The target was a starvation-inducible DNA-binding protein from Actinomycetes. Its site was a helical surface, which an 88-residue minibinder engaged mainly through its third and fourth helices.

Target sequence: MAAITGPITGEAKNTVAEVLQGALVDLIDLSLVAKQAHWNLVGPHFRPIHLQLDEVTSLARTHMDEIAERAVALGINPDGRAATVARSTKLPQPDGGWLEDGKVVATMTDLLDGISKRMHERVHTTEEPDPVTQDLLIAVAQEIDKQHWMFQAQR

Starting binder: GELLEEEIEELFDNPEAQEIMIEIAEEVIEAFREKKSRRYQRRVMHYRARDLVPYLTADEIMQFFDFLEKALDKLEEEDDGEDDDDDQ

Computed backbone of the complex, before any changes:
């Protein structure tokens, strides 16, 4: 069997590797932040927000696996270790303790906006070097963008 | 283009949102003309929804996206219909 190097070489491969690793870190930490909020949520709008936070957790977990598997297919080692995520995450971290529903809506809206903008850049960056990876990132971005405005609409 | 703008003005009577809706429609149609996938076109819709939220309900936003999906379906039929043009 031929080596798993694919058609991407050199700087293009490095660019795609950075894109996939950044997306992986975002999705791993998104699953953690969403689940933390899910467990600690209080307030009069509990039920719809509680359910939506689990939808976010589920999509993050599905897409982190797809991102990591794409990296492996390209001969790139994905790094999902907790220490790596803690050092490199760009997500704001929730406060400890009980989390008021209105505050969760606001912080999730801002957090998802940040991921959305990074995904937008990643989609642009991968168009030339790797359209197959770009297609995967578009699918992830679409679900992130939908969740973003769905939280925004609850403010 | 201009026909889509007129339909938006007739179907969605919200002057503050109409300019944004027209912008979104133009972006989505341009993505279609550039041969971007339907998934890409939907991403444009859901990304730009952030600009509609201050003016429209979630139901109104989904109605607008349904309108855009139907417009894209029609455009795709016209492209595919090149094989059927001689049925006339």
């Amino acid at each position: 069997m031929a080596a798993i190097t694919g058609p991407i070489t050199g700087e293009a491969k490095n660019t795609v590797a950075e894109v996939l690793q950044g997306a992986l870190v975002d999705l791993i930490d998104l699953s953690l932040v969403a689940k933390q909020a899910h467990w600690n949520l209080v307030g009069p709008h509990f039920r719809p927000i509680h359910l939506q936070l689990d939808e976010v957790t589920s999509l993050a977990r599905t897409h982190m696996d797809e991102i990591a598997e794409r990296a492996v297919a390209l001969g790139i080692n994905p790094d999902g270790r907790a220490a790596t995520v803690a050092r490199s995450t760009k997500l704001p971290q929730p406060d400890g303790g009980w989390l008021e529903d209105g505050k969760v809506v606001a912080t999730m809206t801002d957090l998802l906006d940040g991921i959305s903008k990074r995904m937008h850049e990643r989609v642009h960056t991968t168009e030339e070097p790797d359209p197959v990876t770009q297609d995967l990132l578009i699918a992830v971005a679409q679900e992130i963008d939908k969740q973003h405005w769905m939280f925004q609409a609850q403010r | 283009g201009e026909l889509l703008e007129e339909e938006i003005e007739e179907l969605f009577d919200n002057p503050e949102a109409q300019e944004i809706m027209i912008e979104i429609a133009e972006e989505v149609i341009e993505a279609f003309r550039e041969k971007k996938s339907r998934r890409y076109q939907r991403r444009v819709m859901h990304y730009r929804a952030r600009d509609l939220v201050p003016y429209l309900t979630a139901d109104e936003i989904m109605q607008f996206f349904d309108f855009l999906e139907k417009a894209l379906d029609k455009l795709e039929e016209e492209d595919d219909g090149e094989d059927d043009d001689d049925d006339q």

The site ran from target Asp113 to Ala153 and mixed charged residues, such as Asp145, with nonpolar ones, such as Ile138 and Trp149. All structures and effects on binding were computed from modelled interfaces, and none was measured. Every substitution was made in the binder.

## Variant 1: positions 43 and 46

With Arg43→Tyr and His46→Asn, the binder was predicted to bind more tightly than the starting design. On helix 3, Tyr43 gave up arginine's salt bridge to target Asp145, kept a hydrogen bond to His120 and gained nonpolar contact with Val123 and Ile138. Asn46 retained the hydrogen bond to target Trp149. Neither substitution could be credited alone, and both were carried forward.

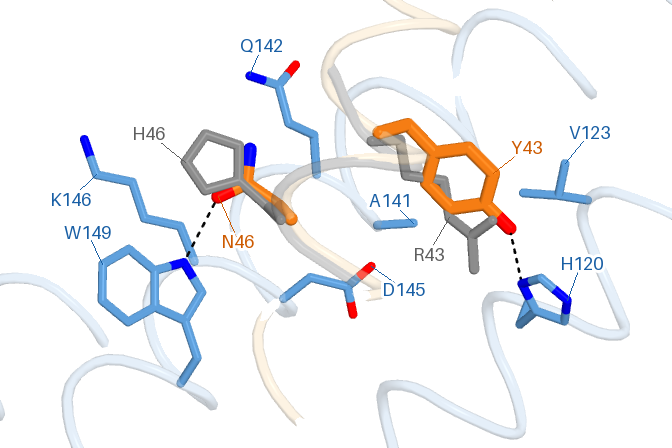
Arg43→Tyr and His46→Asn near target His120, Val123, Asp145 and Trp149, with old side chains gray, new ones orange and target residues blue. Only one of the repeated predictions is pictured each time, with dashes for its possible hydrogen bonds; only those that persist from model to model count as bonds in the text.

## Variant 2: positions 46 and 59

The Asn46→Tyr, Asp59→Glu variant had far weaker predicted binding than the best design so far. Tyr46 added contact with target Gln142 but lost the hydrogen bond to Trp149. Position 59, on helix 4, made no lasting contact either way, so the lost bond was the likelier cause.

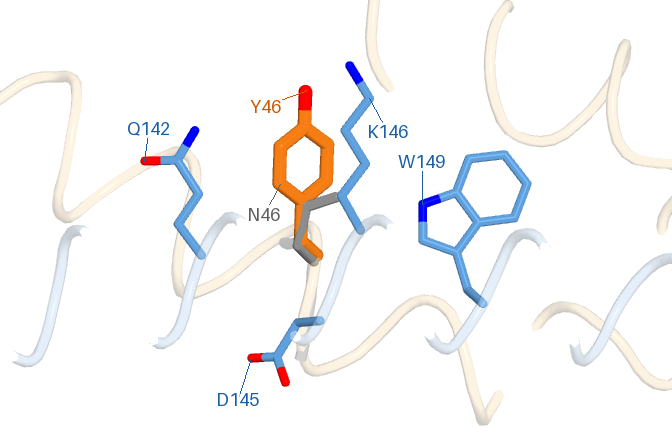
Asn46→Tyr beside target Gln142, Asp145, Lys146 and Trp149.

## Variant 3: position 53

For Val53→Thr, predicted binding went down. Threonine still lay against target Trp149, Gln152 and Ala153, and added a hydrogen bond to Gln152. That bond may not have repaid the cost of replacing a methyl group with a hydroxyl beside nonpolar surface.

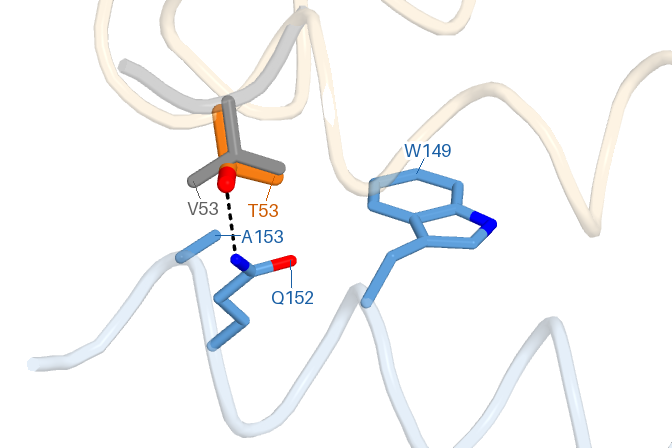
Val53→Thr beside target Trp149, Gln152 and Ala153.

## Variant 4: position 49

With Ala49→Lys, the binder was expected to hold the target far more loosely. Lysine still touched target Trp149, but binder Asn46, one helical turn away, lost its contacts with Asp145, Lys146 and Trp149. The longer side chain probably crowded this region, and a new hydrogen bond from binder Arg39 to the backbone of target Asp135 did not compensate.

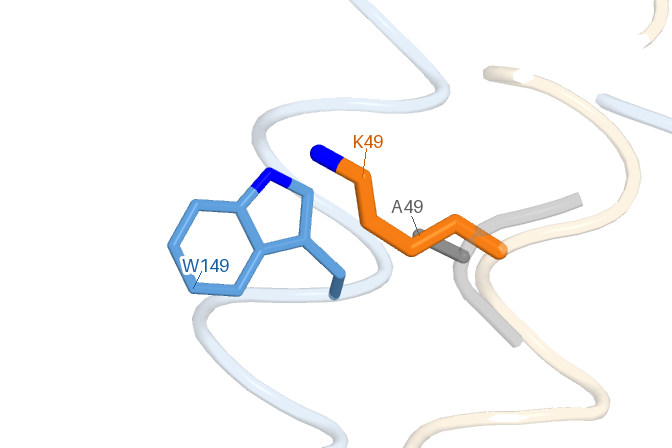
Ala49→Lys beside target Trp149.

## Variant 5: positions 36 and 46

Binding of the Lys36→Phe, Asn46→Ser variant was computed to be far weaker, and the complex could not be modelled reliably. Phenylalanine could not replace the loop lysine's salt bridge to target Glu127, and serine may have been too short to reach Trp149. Either could have been responsible.

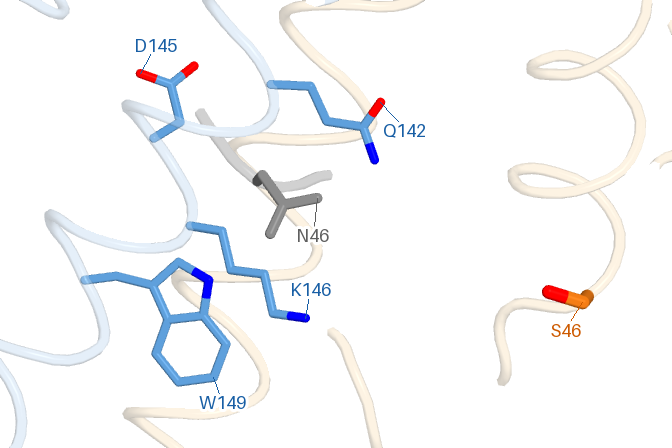
Asn46→Ser, overlaid on the earlier design's pose, near target Gln142, Asp145, Lys146 and Trp149.

## Variant 6: position 54

Pro54→Leu sent predicted binding down sharply. The proline, in the loop after helix 3, had only grazed target Gln152, and leucine made no persistent contact. The contacts did not explain the drop, although proline's rigidity may have shaped the loop.

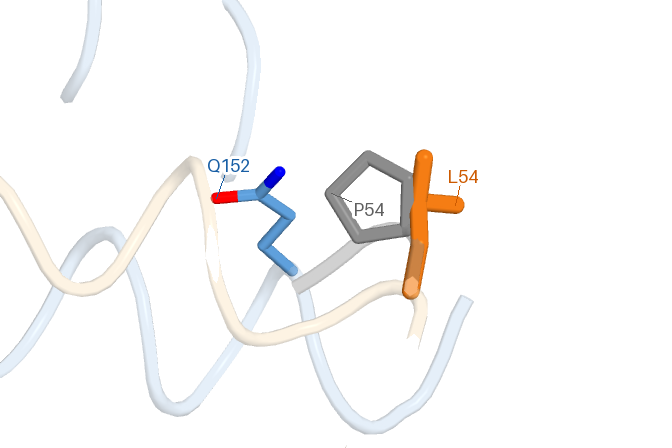
Pro54→Leu near target Gln152.

## Variant 7: position 61

With Ile61→Glu, modelled binding was far looser, and the binder's placement became uncertain. Ile61, on helix 4, had rested against target Trp149. A carboxylate there would be costly to shield from water and a poor partner for the indole ring's face.

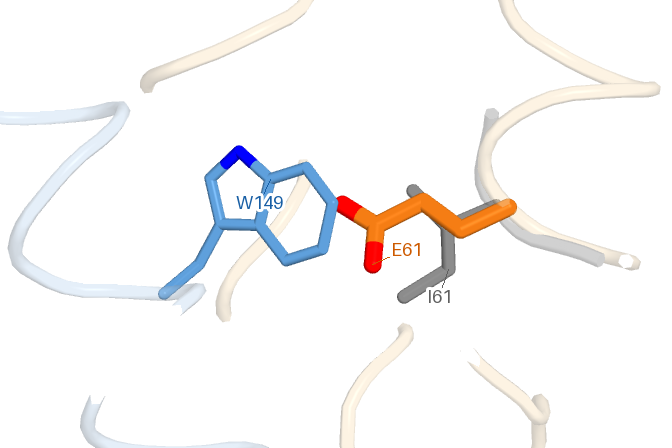
Ile61→Glu, overlaid on the earlier design's pose, near target Trp149.

## Variant 8: positions 53 and 62

The Val53→Trp, Met62→Ile variant had far weaker computed binding than the best design so far. Trp53 touched the same target residues as valine, while Ile62 lost methionine's contact with Trp149. Binder Asn46 also stopped touching target Asp145 and Lys146. Excess bulk at 53 and shorter reach at 62 were both plausible causes.

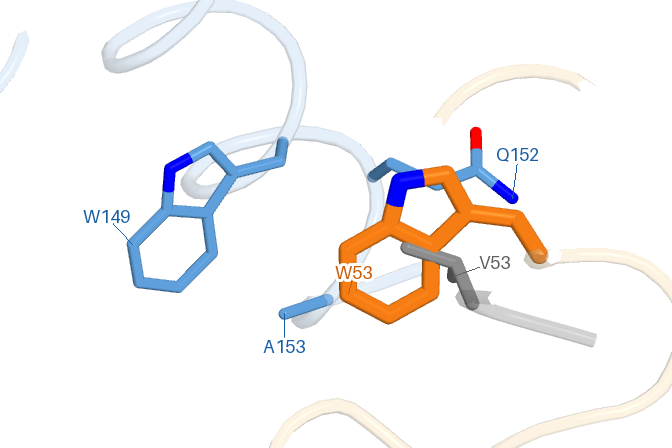
Val53→Trp beside target Trp149, Gln152 and Ala153.

## Variant 9: positions 43 and 46

For Tyr43→Ser with Asn46→Met, predicted binding fell. Serine only brushed the target surface that tyrosine had covered, and Met46 lost both the Asp145 contact and the hydrogen bond to Trp149. Binder Phe65 also left Trp149. The separate costs of the substitutions were unresolved.

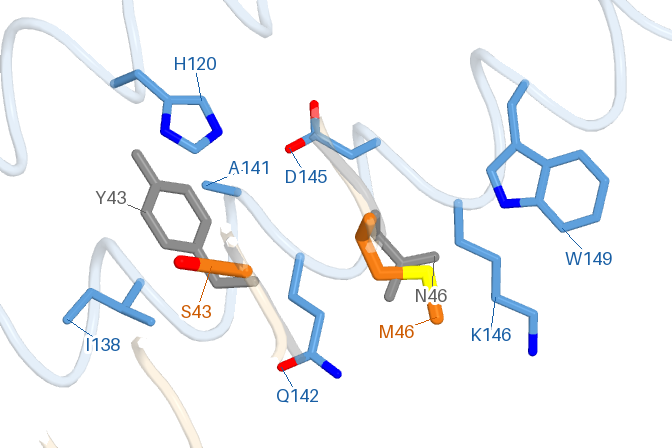
Tyr43→Ser and Asn46→Met near target His120, Ile138, Asp145 and Trp149.

## Variant 10: positions 40 and 65

With Tyr40→Phe and Phe65→Tyr, the binder was predicted to bind far more loosely. Phe40 preserved the contact with target Ile138, whereas Tyr65 lost phenylalanine's contact with Trp149. This pointed to a poorly accommodated hydroxyl at 65, though position 40 could not be excluded.

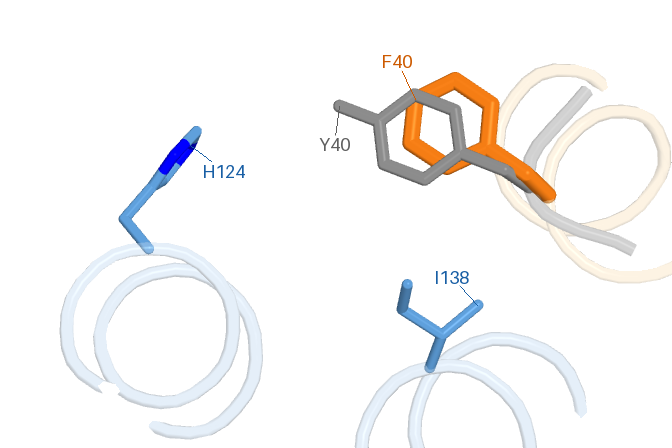
Tyr40→Phe near target His124 and Ile138.

## Variant 11: positions 49 and 53

Expected binding of the Ala49→Leu, Val53→Ala variant was far weaker. Leu49 remained against target Trp149, but Ala53 no longer reached Trp149 or Ala153, and binder Asn46 lost contact with Asp145 and Lys146. Adding volume at one position apparently did not make up for removing it at the other.

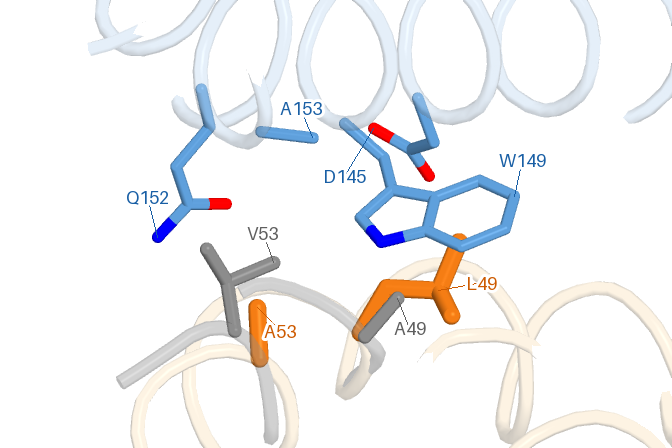
Ala49→Leu and Val53→Ala near target Asp145, Trp149, Gln152 and Ala153.

## Variant 12: positions 42 and 50

Arg42→Tyr with Arg50→Pro left predicted binding about level, and the pair was not retained. Tyr42 touched target Gln142 as arginine had. Pro50 lost salt bridges to target Asp113 and Asp145 and a hydrogen bond to Ser116, but kept the His148 contact and the backbone hydrogen bond to Gln152. New contact with Trp149 and relief of repulsion from Lys117 may have offset the losses.

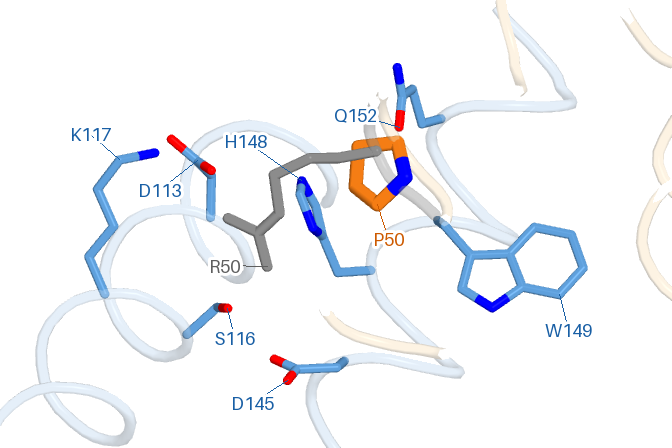
Arg50→Pro near target Asp113, Lys117, Asp145, His148 and Trp149.

## Variant 13: position 49

With Ala49→Met, the binder was modelled as binding more loosely. Methionine touched target Trp149, but binder Phe65 no longer did. As with lysine and leucine, a larger residue here came with lost contacts nearby, suggesting little spare room.

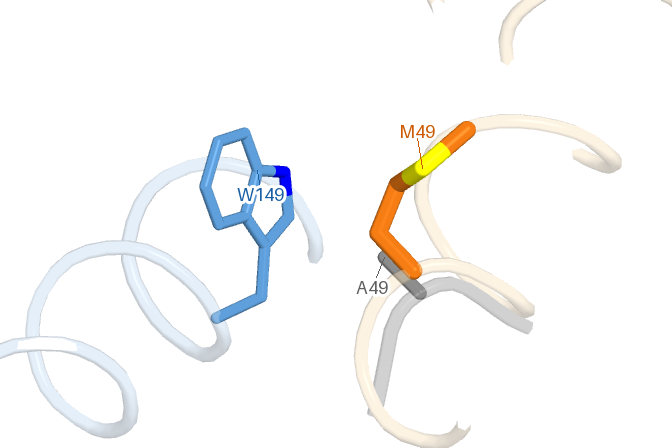
Ala49→Met beside target Trp149.

## Variant 14: position 43

The Tyr43→Met variant had stronger predicted binding than the best design so far and was carried forward. Methionine gave up the hydrogen bond to target His120 but packed against His120, Val123, Ile138, Ala141 and Gln142. A flexible nonpolar chain probably fitted this patch better than a rigid ring. Binder Arg50 also no longer lay close to the like-charged target Lys117.

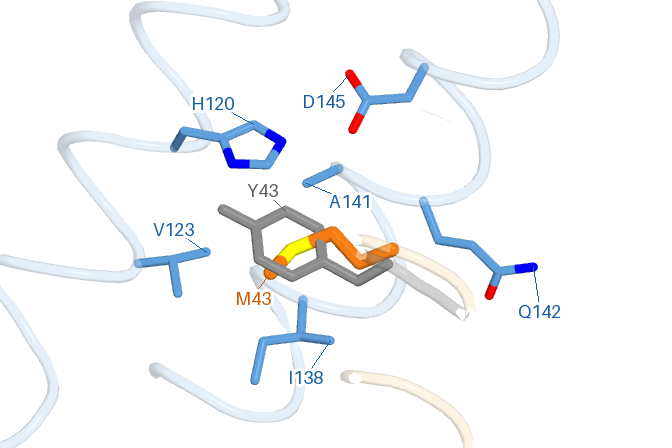
Tyr43→Met among target His120, Val123, Ile138, Ala141 and Gln142.

## Variant 15: position 47

For Tyr47→His, computed binding stayed about the same, and tyrosine was kept. Histidine preserved contact with target His120 and Asp145 and added hydrogen bonds to both and to Ser116. These bonds may simply have replaced ones made with water.

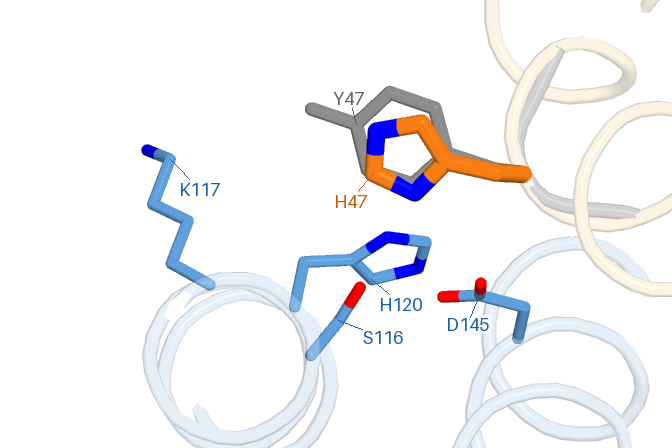
Tyr47→His near target Ser116, His120 and Asp145.

## Variant 16: positions 42 and 80

With Arg42→Ser and Asp80→Gly, predicted binding was far looser, and no dependable binding arrangement emerged. Arg42 had touched target Gln142, which serine might not reach. Asp80 had made no regular target contact, but glycine could have destabilized helix 4. The cause remained open.

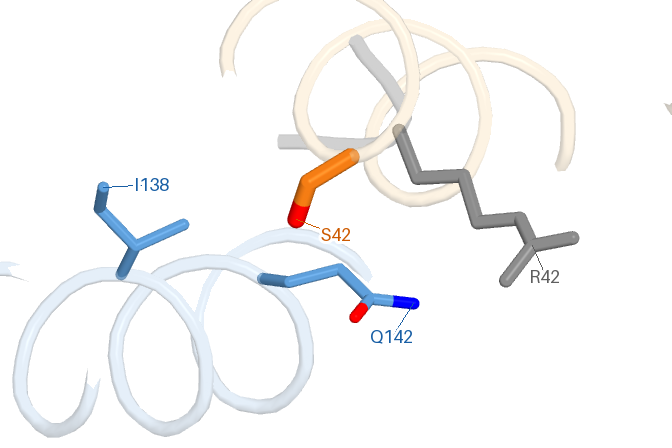
Arg42→Ser, overlaid on the earlier design's pose, near target Ile138 and Gln142.

## The resulting design

The best design overall was variant 14, which differed from the start by Arg43→Met and His46→Asn. Its interface was modelled with confidence, and its predicted binding was far stronger than the starting design's.

Final binder: GELLEEEIEELFDNPEAQEIMIEIAEEVIEAFREKKSRRYQRMVMNYRARDLVPYLTADEIMQFFDFLEKALDKLEEEDDGEDDDDDQ

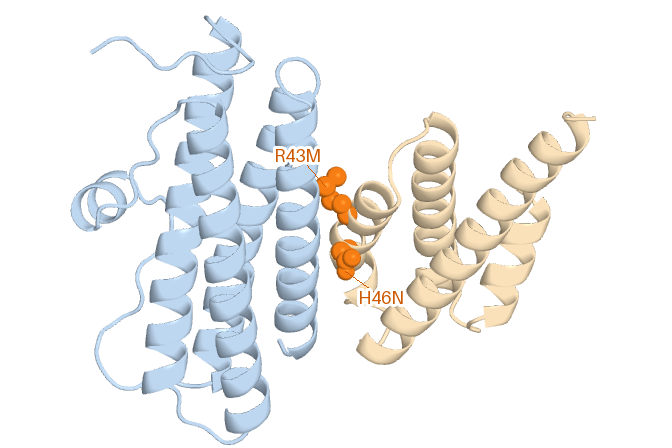
The final complex, with the target pale blue, the binder pale orange and side chains that differ from the start shown as orange spheres.

## What the predictions favored

The predictions favored a close nonpolar fit around target Trp149: small Ala49, medium-sized Val53, and Ile61, Met62 and Phe65 from the binder's fourth helix, with Asn46 hydrogen-bonding to the indole. At the target patch formed by His120, Val123, Ile138 and Ala141, they favored a long, flexible, nonpolar residue at binder position 43.

Binder Lys36, Tyr40 and Arg42 contacted target Glu127, Ile138 and Gln142, respectively, but were never tested alone. Position 47 accepted tyrosine or histidine, and Arg50's salt bridges appeared dispensable, at least alongside Tyr42. The predictions argued against enlarging position 49, putting polar or charged groups at 53 or 61, and replacing Pro54 with leucine. Extra hydrogen bonds did not by themselves improve predicted binding.